# Nanobody substitutions against a PadR family regulator

The site on this target, a DNA-binding PadR family transcriptional regulator from Bacteroidota, mixes acidic, basic and nonpolar side chains across helices, strands and loops. A binder must cover this uneven surface while compensating the polar groups that it strips of water.

Target sequence: MEPNKIIRGSLSTVILQLLQQNGRMYGYEMTKAVKDGSKGKMQITEAALYPALHKLEEAGLLDTDSELVDGRMRKYYKLNRRGKKESALQLSALQESIASLQKIMKYKLKHG

Starting nanobody (VHH): EVQLVESGGGLVQPGGSLRLSCAASGFPIAMGHMSWVRQAPGKGLEWIGRINPAGRTNYNPSLKSLVTISRDNSKNTLYLQMNSLRAEDTATYYCAREKGGGPPYDLLLVIWGQGTTVTVSS

Folding the sequences together gives this model.
Amino acid sequence: MEPNKIIRGSLSTVILQLLQQNGRMYGYEMTKAVKDGSKGKMQITEAALYPALHKLEEAGLLDTDSELVDGRMRKYYKLNRRGKKESALQLSALQESIASLQKIMKYKLKHG
Amino acid sequence: EVQLVESGGGLVQPGGSLRLSCAASGFPIAMGHMSWVRQAPGKGLEWIGRINPAGRTNYNPSLKSLVTISRDNSKNTLYLQMNSLRAEDTATYYCAREKGGGPPYDLLLVIWGQGTTVTVSS
């Protein structure tokens, strides 16, 4: 099984949920949260994370700002009002998809 | 002595255009990864974009259609062209040199100018 492919398919929902639960985060904190929350079994790369963040920002779901931290201009992300609504919707849709897949994998063909 | 000095700020009407300059001394700007950054009153920093030594530009996606970064190596000067300006573009604009051309979401900016103020107002 390749858990990293599963998390990439749900990356938008994962990002929105991390921000919903933790508030303002920067990218490293998000990758760390996935690794720690899955006890090292799942991880996302910066190469996958930042295009997904970019798309969410373009969709108008995030507020962003930057700070100087130890000489680094670091970009932080948080959900805006629309982002919070979208997080709830995407979580529900993901939960429904998981439930449907579980039913599909247990499906038995009827014999006539 | 290494120095960056921005100029060209001022008052501009909405819909207008403005070109900012950043004169570098003490190093050739063609050797650096150079960024423009702005800060609106009471807000955090916002990265606008960069130009690398090869002349390739990258922009903040939310500003990409409004700005163009260029440079004149013979004058050791970096430029920011801004078009279709809005009240929300009111800010102090800074040029800065990056240490190593890191990712736009976590930049190490080692040399900063003093900034030039742009006010967009009717």

All structures and outcomes were computed, and none was confirmed by experiment. Residues are numbered sequentially along each chain, without an antibody numbering scheme. Every substitution was made in the binder, on the best design so far, called the parent.

## The CDR3 loop

Trial 1 made D106W in the starting design, which had no reliable pose and thus no assignable contacts. Predicted binding was weaker than for the parent. The tryptophan variant could not be placed reliably either.

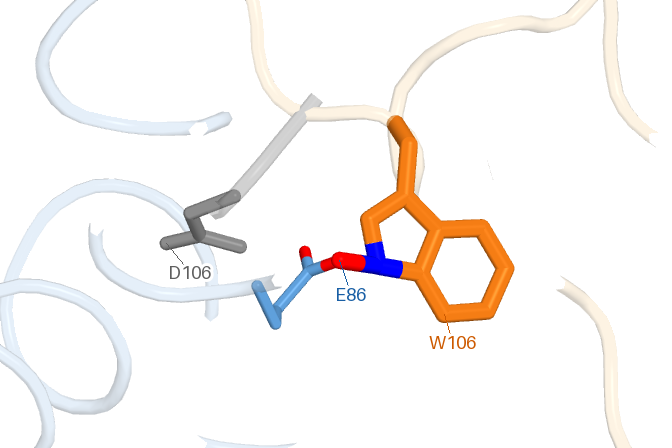
D106W near target E86, with the old binder laid onto the new pose (old side chain gray, new orange, target residues blue). In every panel, a dashed line is a polar contact in that particular model; only those that persist from model to model count as bonds in the text.

Trial 2 exchanged an aromatic ring for a positive charge with Y105R. This was predicted to weaken binding, and the pose remained uncertain.

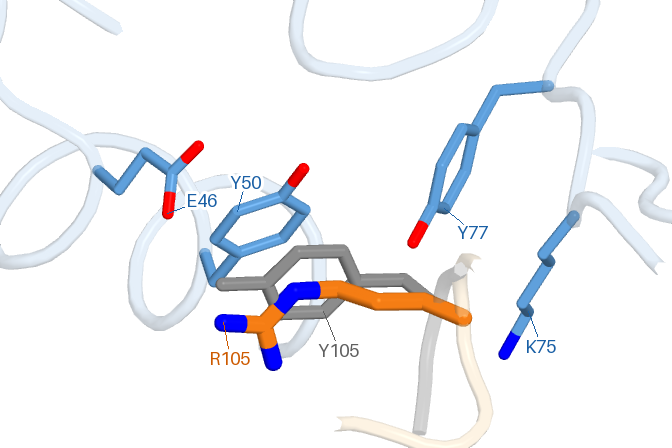
Y105R with target E46, Y50, K75 and Y77.

Trial 3 replaced an aliphatic side chain with an aromatic one, L107Y. Predicted affinity was about unchanged, no dependable pose emerged, and the parent was retained.

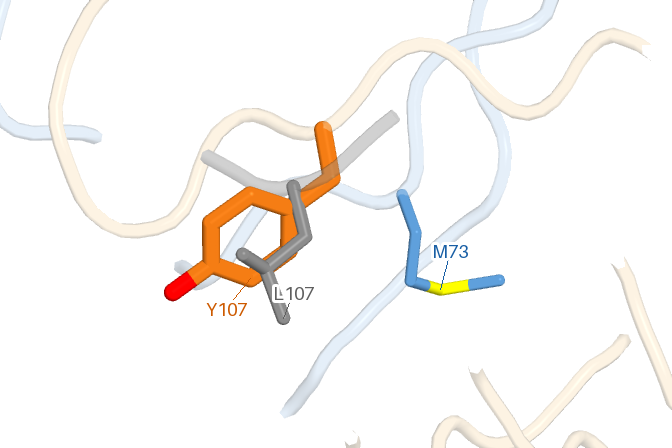
L107Y with target M73.

Trial 4 introduced a carboxylate with L108D. The predicted effect on binding was unfavorable, with no trustworthy contacts to explain it.

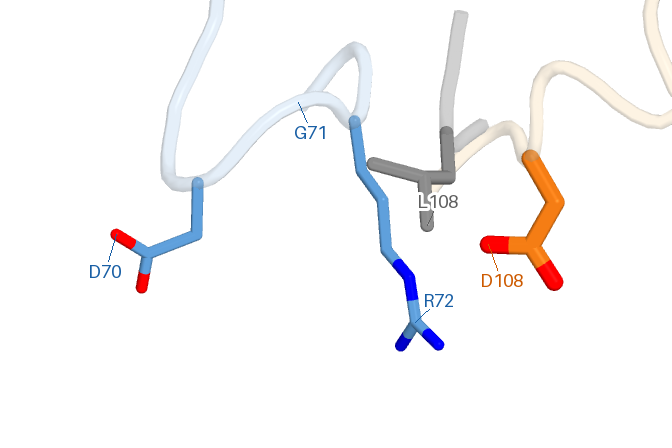
L108D with target D70, G71 and R72.

Trial 5 replaced an acid with a flexible nonpolar chain, D106M. Modelled binding fell below the parent's, and placement was still unresolved.

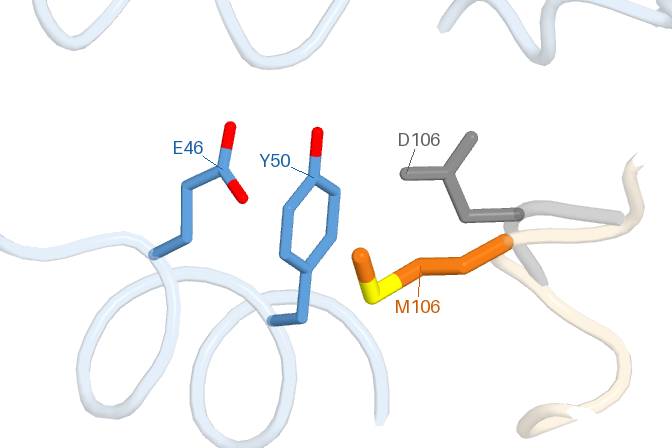
D106M with target E46 and Y50, the old binder laid onto the new pose.

Trial 6 put a phenol in place of leucine with L109Y. The substitution was predicted to weaken binding and left the interface undefined.

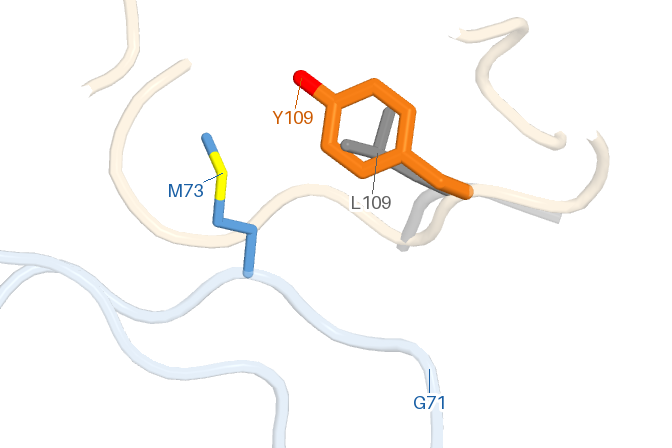
L109Y with target G71 and M73.

Trial 7 combined Y105M and D106T, removing a ring and a charge. The prediction indicated a loss of affinity, again without a settled pose.

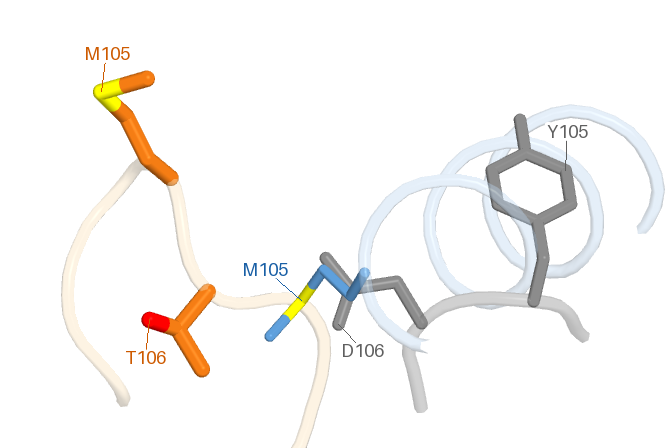
Y105M and D106T with the target's own M105, the old binder laid onto the new pose.

Trial 8 combined Y105D and L107Y, still on the starting design. The predicted effect on binding was favorable, and the variant became the parent.

A defined interface appeared. Binder D105 hydrogen-bonded to target Y50 and the backbone of G27, and lay against Y50, K75 and Y77. Binder Y107 rested on target M73. Backbone hydrogen bonds joined binder D105 to target K75 and binder Y107 to target M73, as in paired strands. Since L107Y alone had been neutral, the gain pointed to Y105D, at least alongside Y107. Its short carboxylate probably anchored the loop by accepting hydrogen bonds.

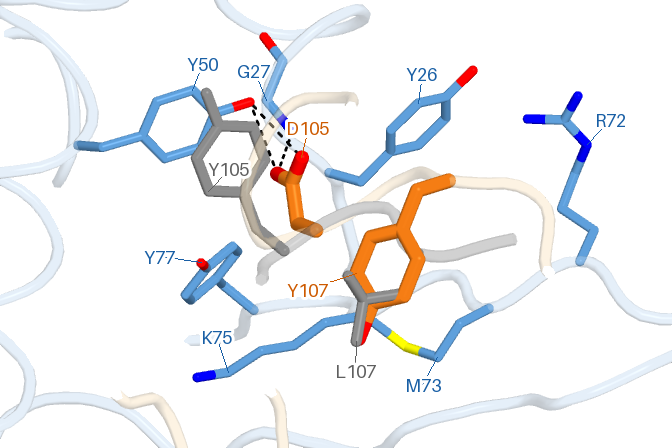
Y105D and L107Y with target Y26, G27, Y50, R72, M73, K75 and Y77.

## CDR3 beside target Y26 and Y50

Trial 9 paired P103Y with D105M. Binder P103 had touched target Y50, while D105 held the hydrogen bonds just described. Predicted binding was far weaker than for the parent, and the pose became uncertain. Methionine cannot reproduce a carboxylate's hydrogen bonding, although replacing the rigid proline may also have contributed.

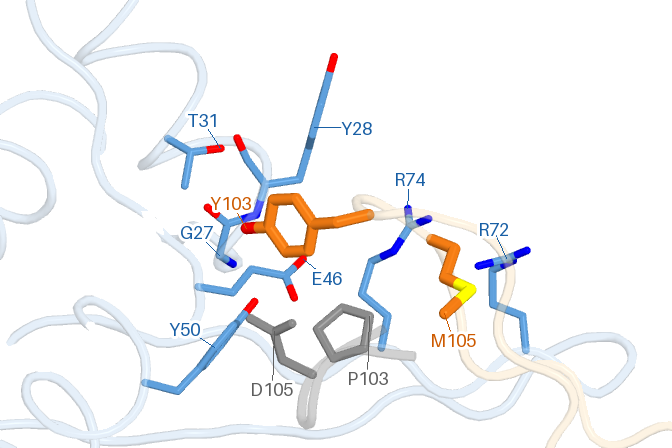
D105M and P103Y laid onto the earlier design's pose, with target G27, Y28, T31, E46, Y50, R72 and R74.

Trial 10 made D106Q. The aspartate had formed salt bridges with target R72 and R74 and lain against Y26 and R74. The substitution was predicted to weaken binding greatly, and no reliable pose remained. A longer, neutral amide was probably a poor partner for two arginines, consistent with the earlier losses from tryptophan and methionine here.

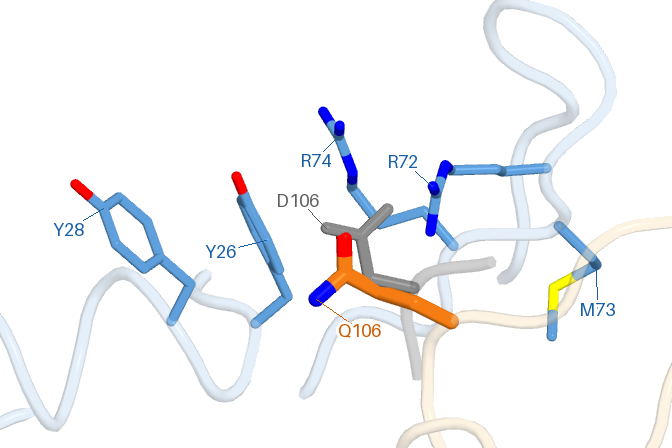
D106Q with target Y26, Y28, R72, M73 and R74.

## The CDR2 loop

Trial 11 made P53T at a position with no persistent target contact. The prediction indicated an affinity gain, and the substitution was carried forward. T53 also lacked stable contacts, but binder framework residue W47 now touched target S66. Removing proline may have let the binder settle differently, though no direct contact explained the gain.

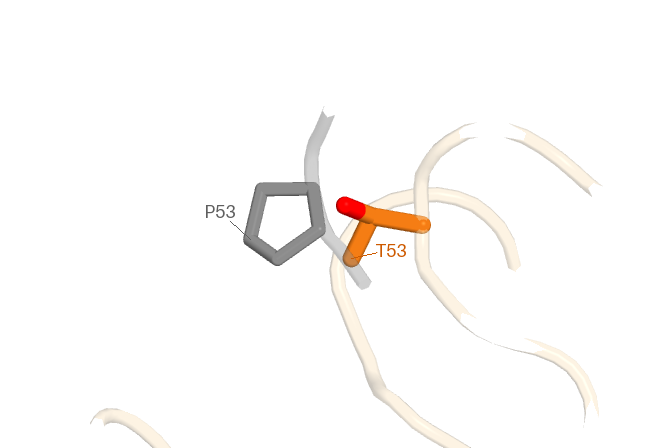
P53T, with no target residue close enough to be drawn.

## CDR3 across the target's helices and strands

Trial 12 combined P103R and V110D. Binder P103 had rested on target Y50, whereas V110 had no lasting contact. The predicted effect on binding was favorable, and both substitutions entered the parent. R103 lay against target Y28, E46 and Y50 and formed a salt bridge with E46, while D110 found no stable partner. Arginine's reach and charge offered the likelier explanation, but the two changes were not separated.

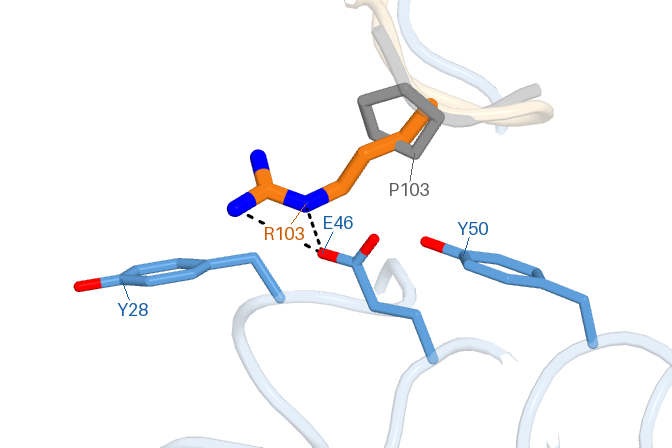
P103R with target Y28, E46 and Y50.

Trial 13 paired Y107W with L108Q. Binder Y107 had contacted target M73 through packing and a backbone hydrogen bond, and L108 had covered target G71 and R72. Modelled binding was far weaker than for the parent. W107 kept both interactions, but Q108 touched only R72, and binder R103 lost contact with target Y28. Either the bulkier ring or the polar replacement for leucine could have disturbed the fit.

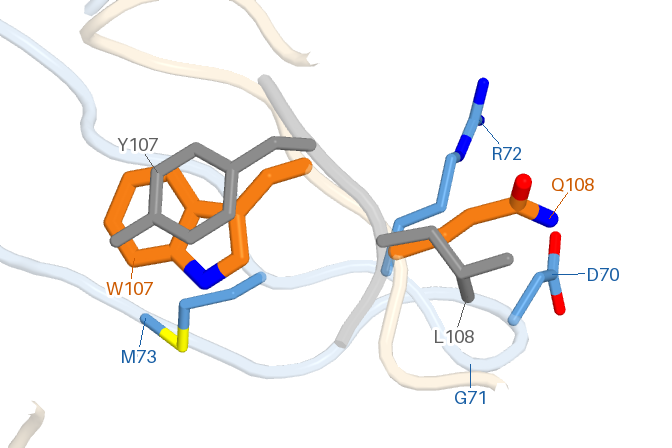
Y107W and L108Q with target D70, G71, R72 and M73.

Trial 14 made D105H, replacing the aspartate that contacted target G27, Y50, K75 and Y77. This was predicted to weaken binding greatly. Histidine still lay against Y50 and K75 and kept the backbone bond to K75, and binder D106 gained packing against target R74. However, the hydrogen bonds to G27 and Y50 and the contact with Y77 disappeared. Backbone pairing alone was apparently insufficient without the compact carboxylate.

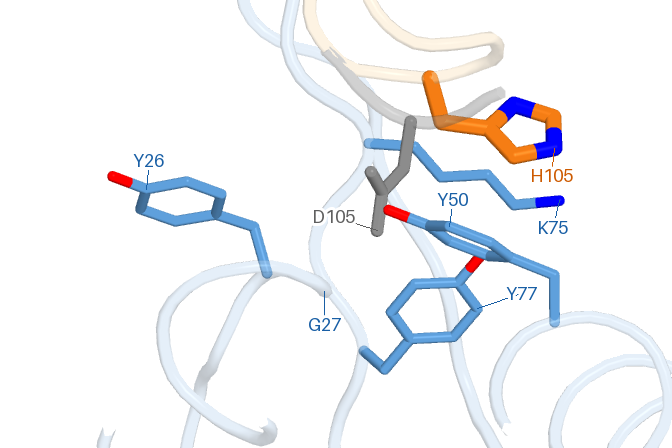
D105H with target Y26, G27, Y50, K75 and Y77.

Trial 15 combined R103E and D106N. Binder R103 had formed a salt bridge with target E46, and D106 with target R72 and R74. The prediction indicated a large affinity loss. E103 placed a negative charge beside E46, while N106 stayed against target Y26 but offered only a hydrogen bond to R72 in place of the salt bridges. Binder D105 also lost its packing against target K75. Poorer charge matching was the likely cause, with each substitution's share unknown.

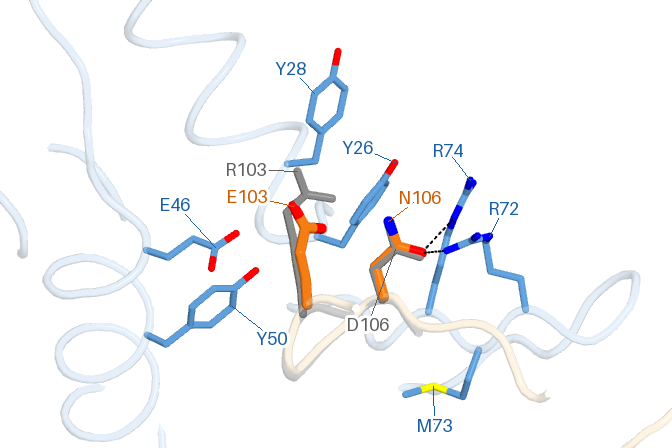
D106N and R103E with target Y26, Y28, E46, Y50, R72, M73 and R74.

Trial 16 paired P28T in CDR1 with the reversion R103P. Binder P28 had no stable target contact, while R103 touched target Y28, E46 and Y50. The predicted effect on binding was unfavorable. T28 gained no lasting contact, and P103 reached only Y50. Because binder D110 was still present, the result supported a role for the arginine, although P28T could have contributed.

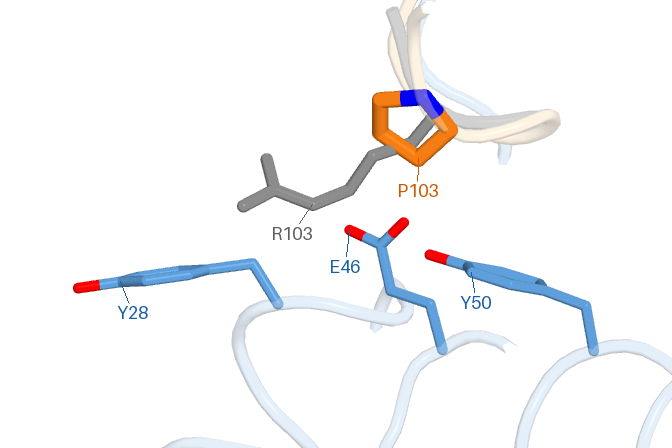
R103P with target Y28, E46 and Y50.

## CDR2 position 58

Trial 17 made N58D, replacing an asparagine that had no persistent target contact. Predicted binding was stronger than for the parent, and the substitution was kept. D58 formed a salt bridge with target K75, and binder R56 came to rest on target H54. The new carboxylate also lay near target E57, but the added contacts apparently outweighed that repulsion.

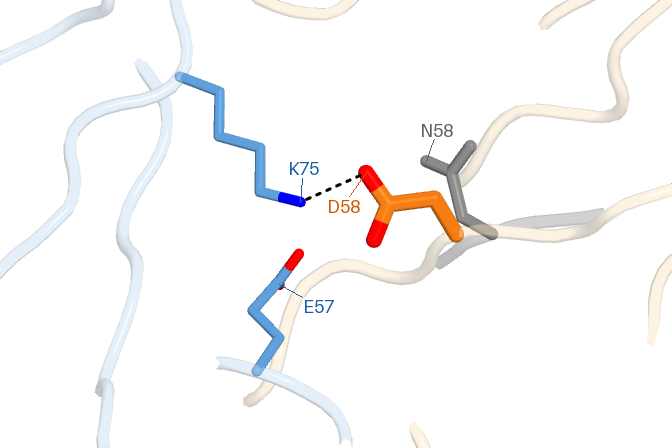
N58D with target E57 and K75.

## The whole interface

The best design was the trial 17 variant, carrying P53T, N58D, P103R, Y105D, L107Y and V110D. Its interface was modelled with confidence, and its predicted binding was far better than that of the starting design.

Final sequence: EVQLVESGGGLVQPGGSLRLSCAASGFPIAMGHMSWVRQAPGKGLEWIGRINTAGRTDYNPSLKSLVTISRDNSKNTLYLQMNSLRAEDTATYYCAREKGGGRPDDYLLDIWGQGTTVTVSS

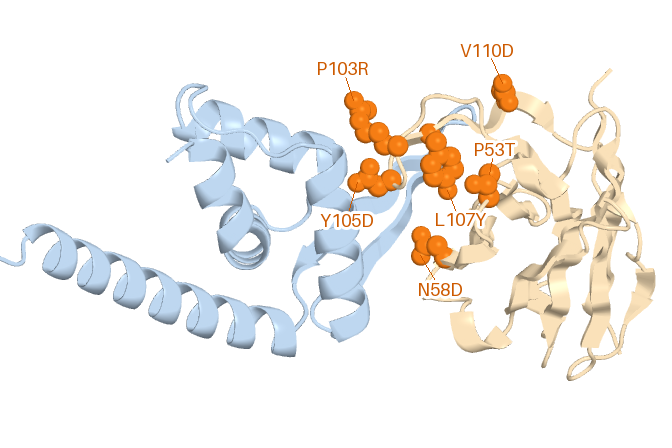
The final complex, with the target pale blue, the binder pale orange and side chains that differ from the start as orange spheres.

The predictions favored a CDR3 running along the target's strand and adjoining loop, with the backbones of binder D105, Y107 and L109 bonded to target K75, M73 and G71, respectively. The clearest side-chain preferences were aspartate at binder 105, for hydrogen bonds to target G27 and Y50, and aspartate at binder 106, for target R72 and R74. Paired substitutions gave less direct support to arginine at binder 103, facing target E46, and to retaining binder Y107 and L108 against target G71 to M73.

In CDR2, the predictions favored aspartate at 58, opposite target K75, and threonine at 53, which probably acted indirectly. Other binder residues supplied packing but were never varied: V37 and L45 on target L68, W47 on target S66 and M73, R56 on target H54, and P104 on target Y50. The changes to avoid, by these predictions, were removing the carboxylate at binder 105 or 106 and, less certainly, placing an acid at 103 or combining a larger ring at 107 with a polar side chain at 108.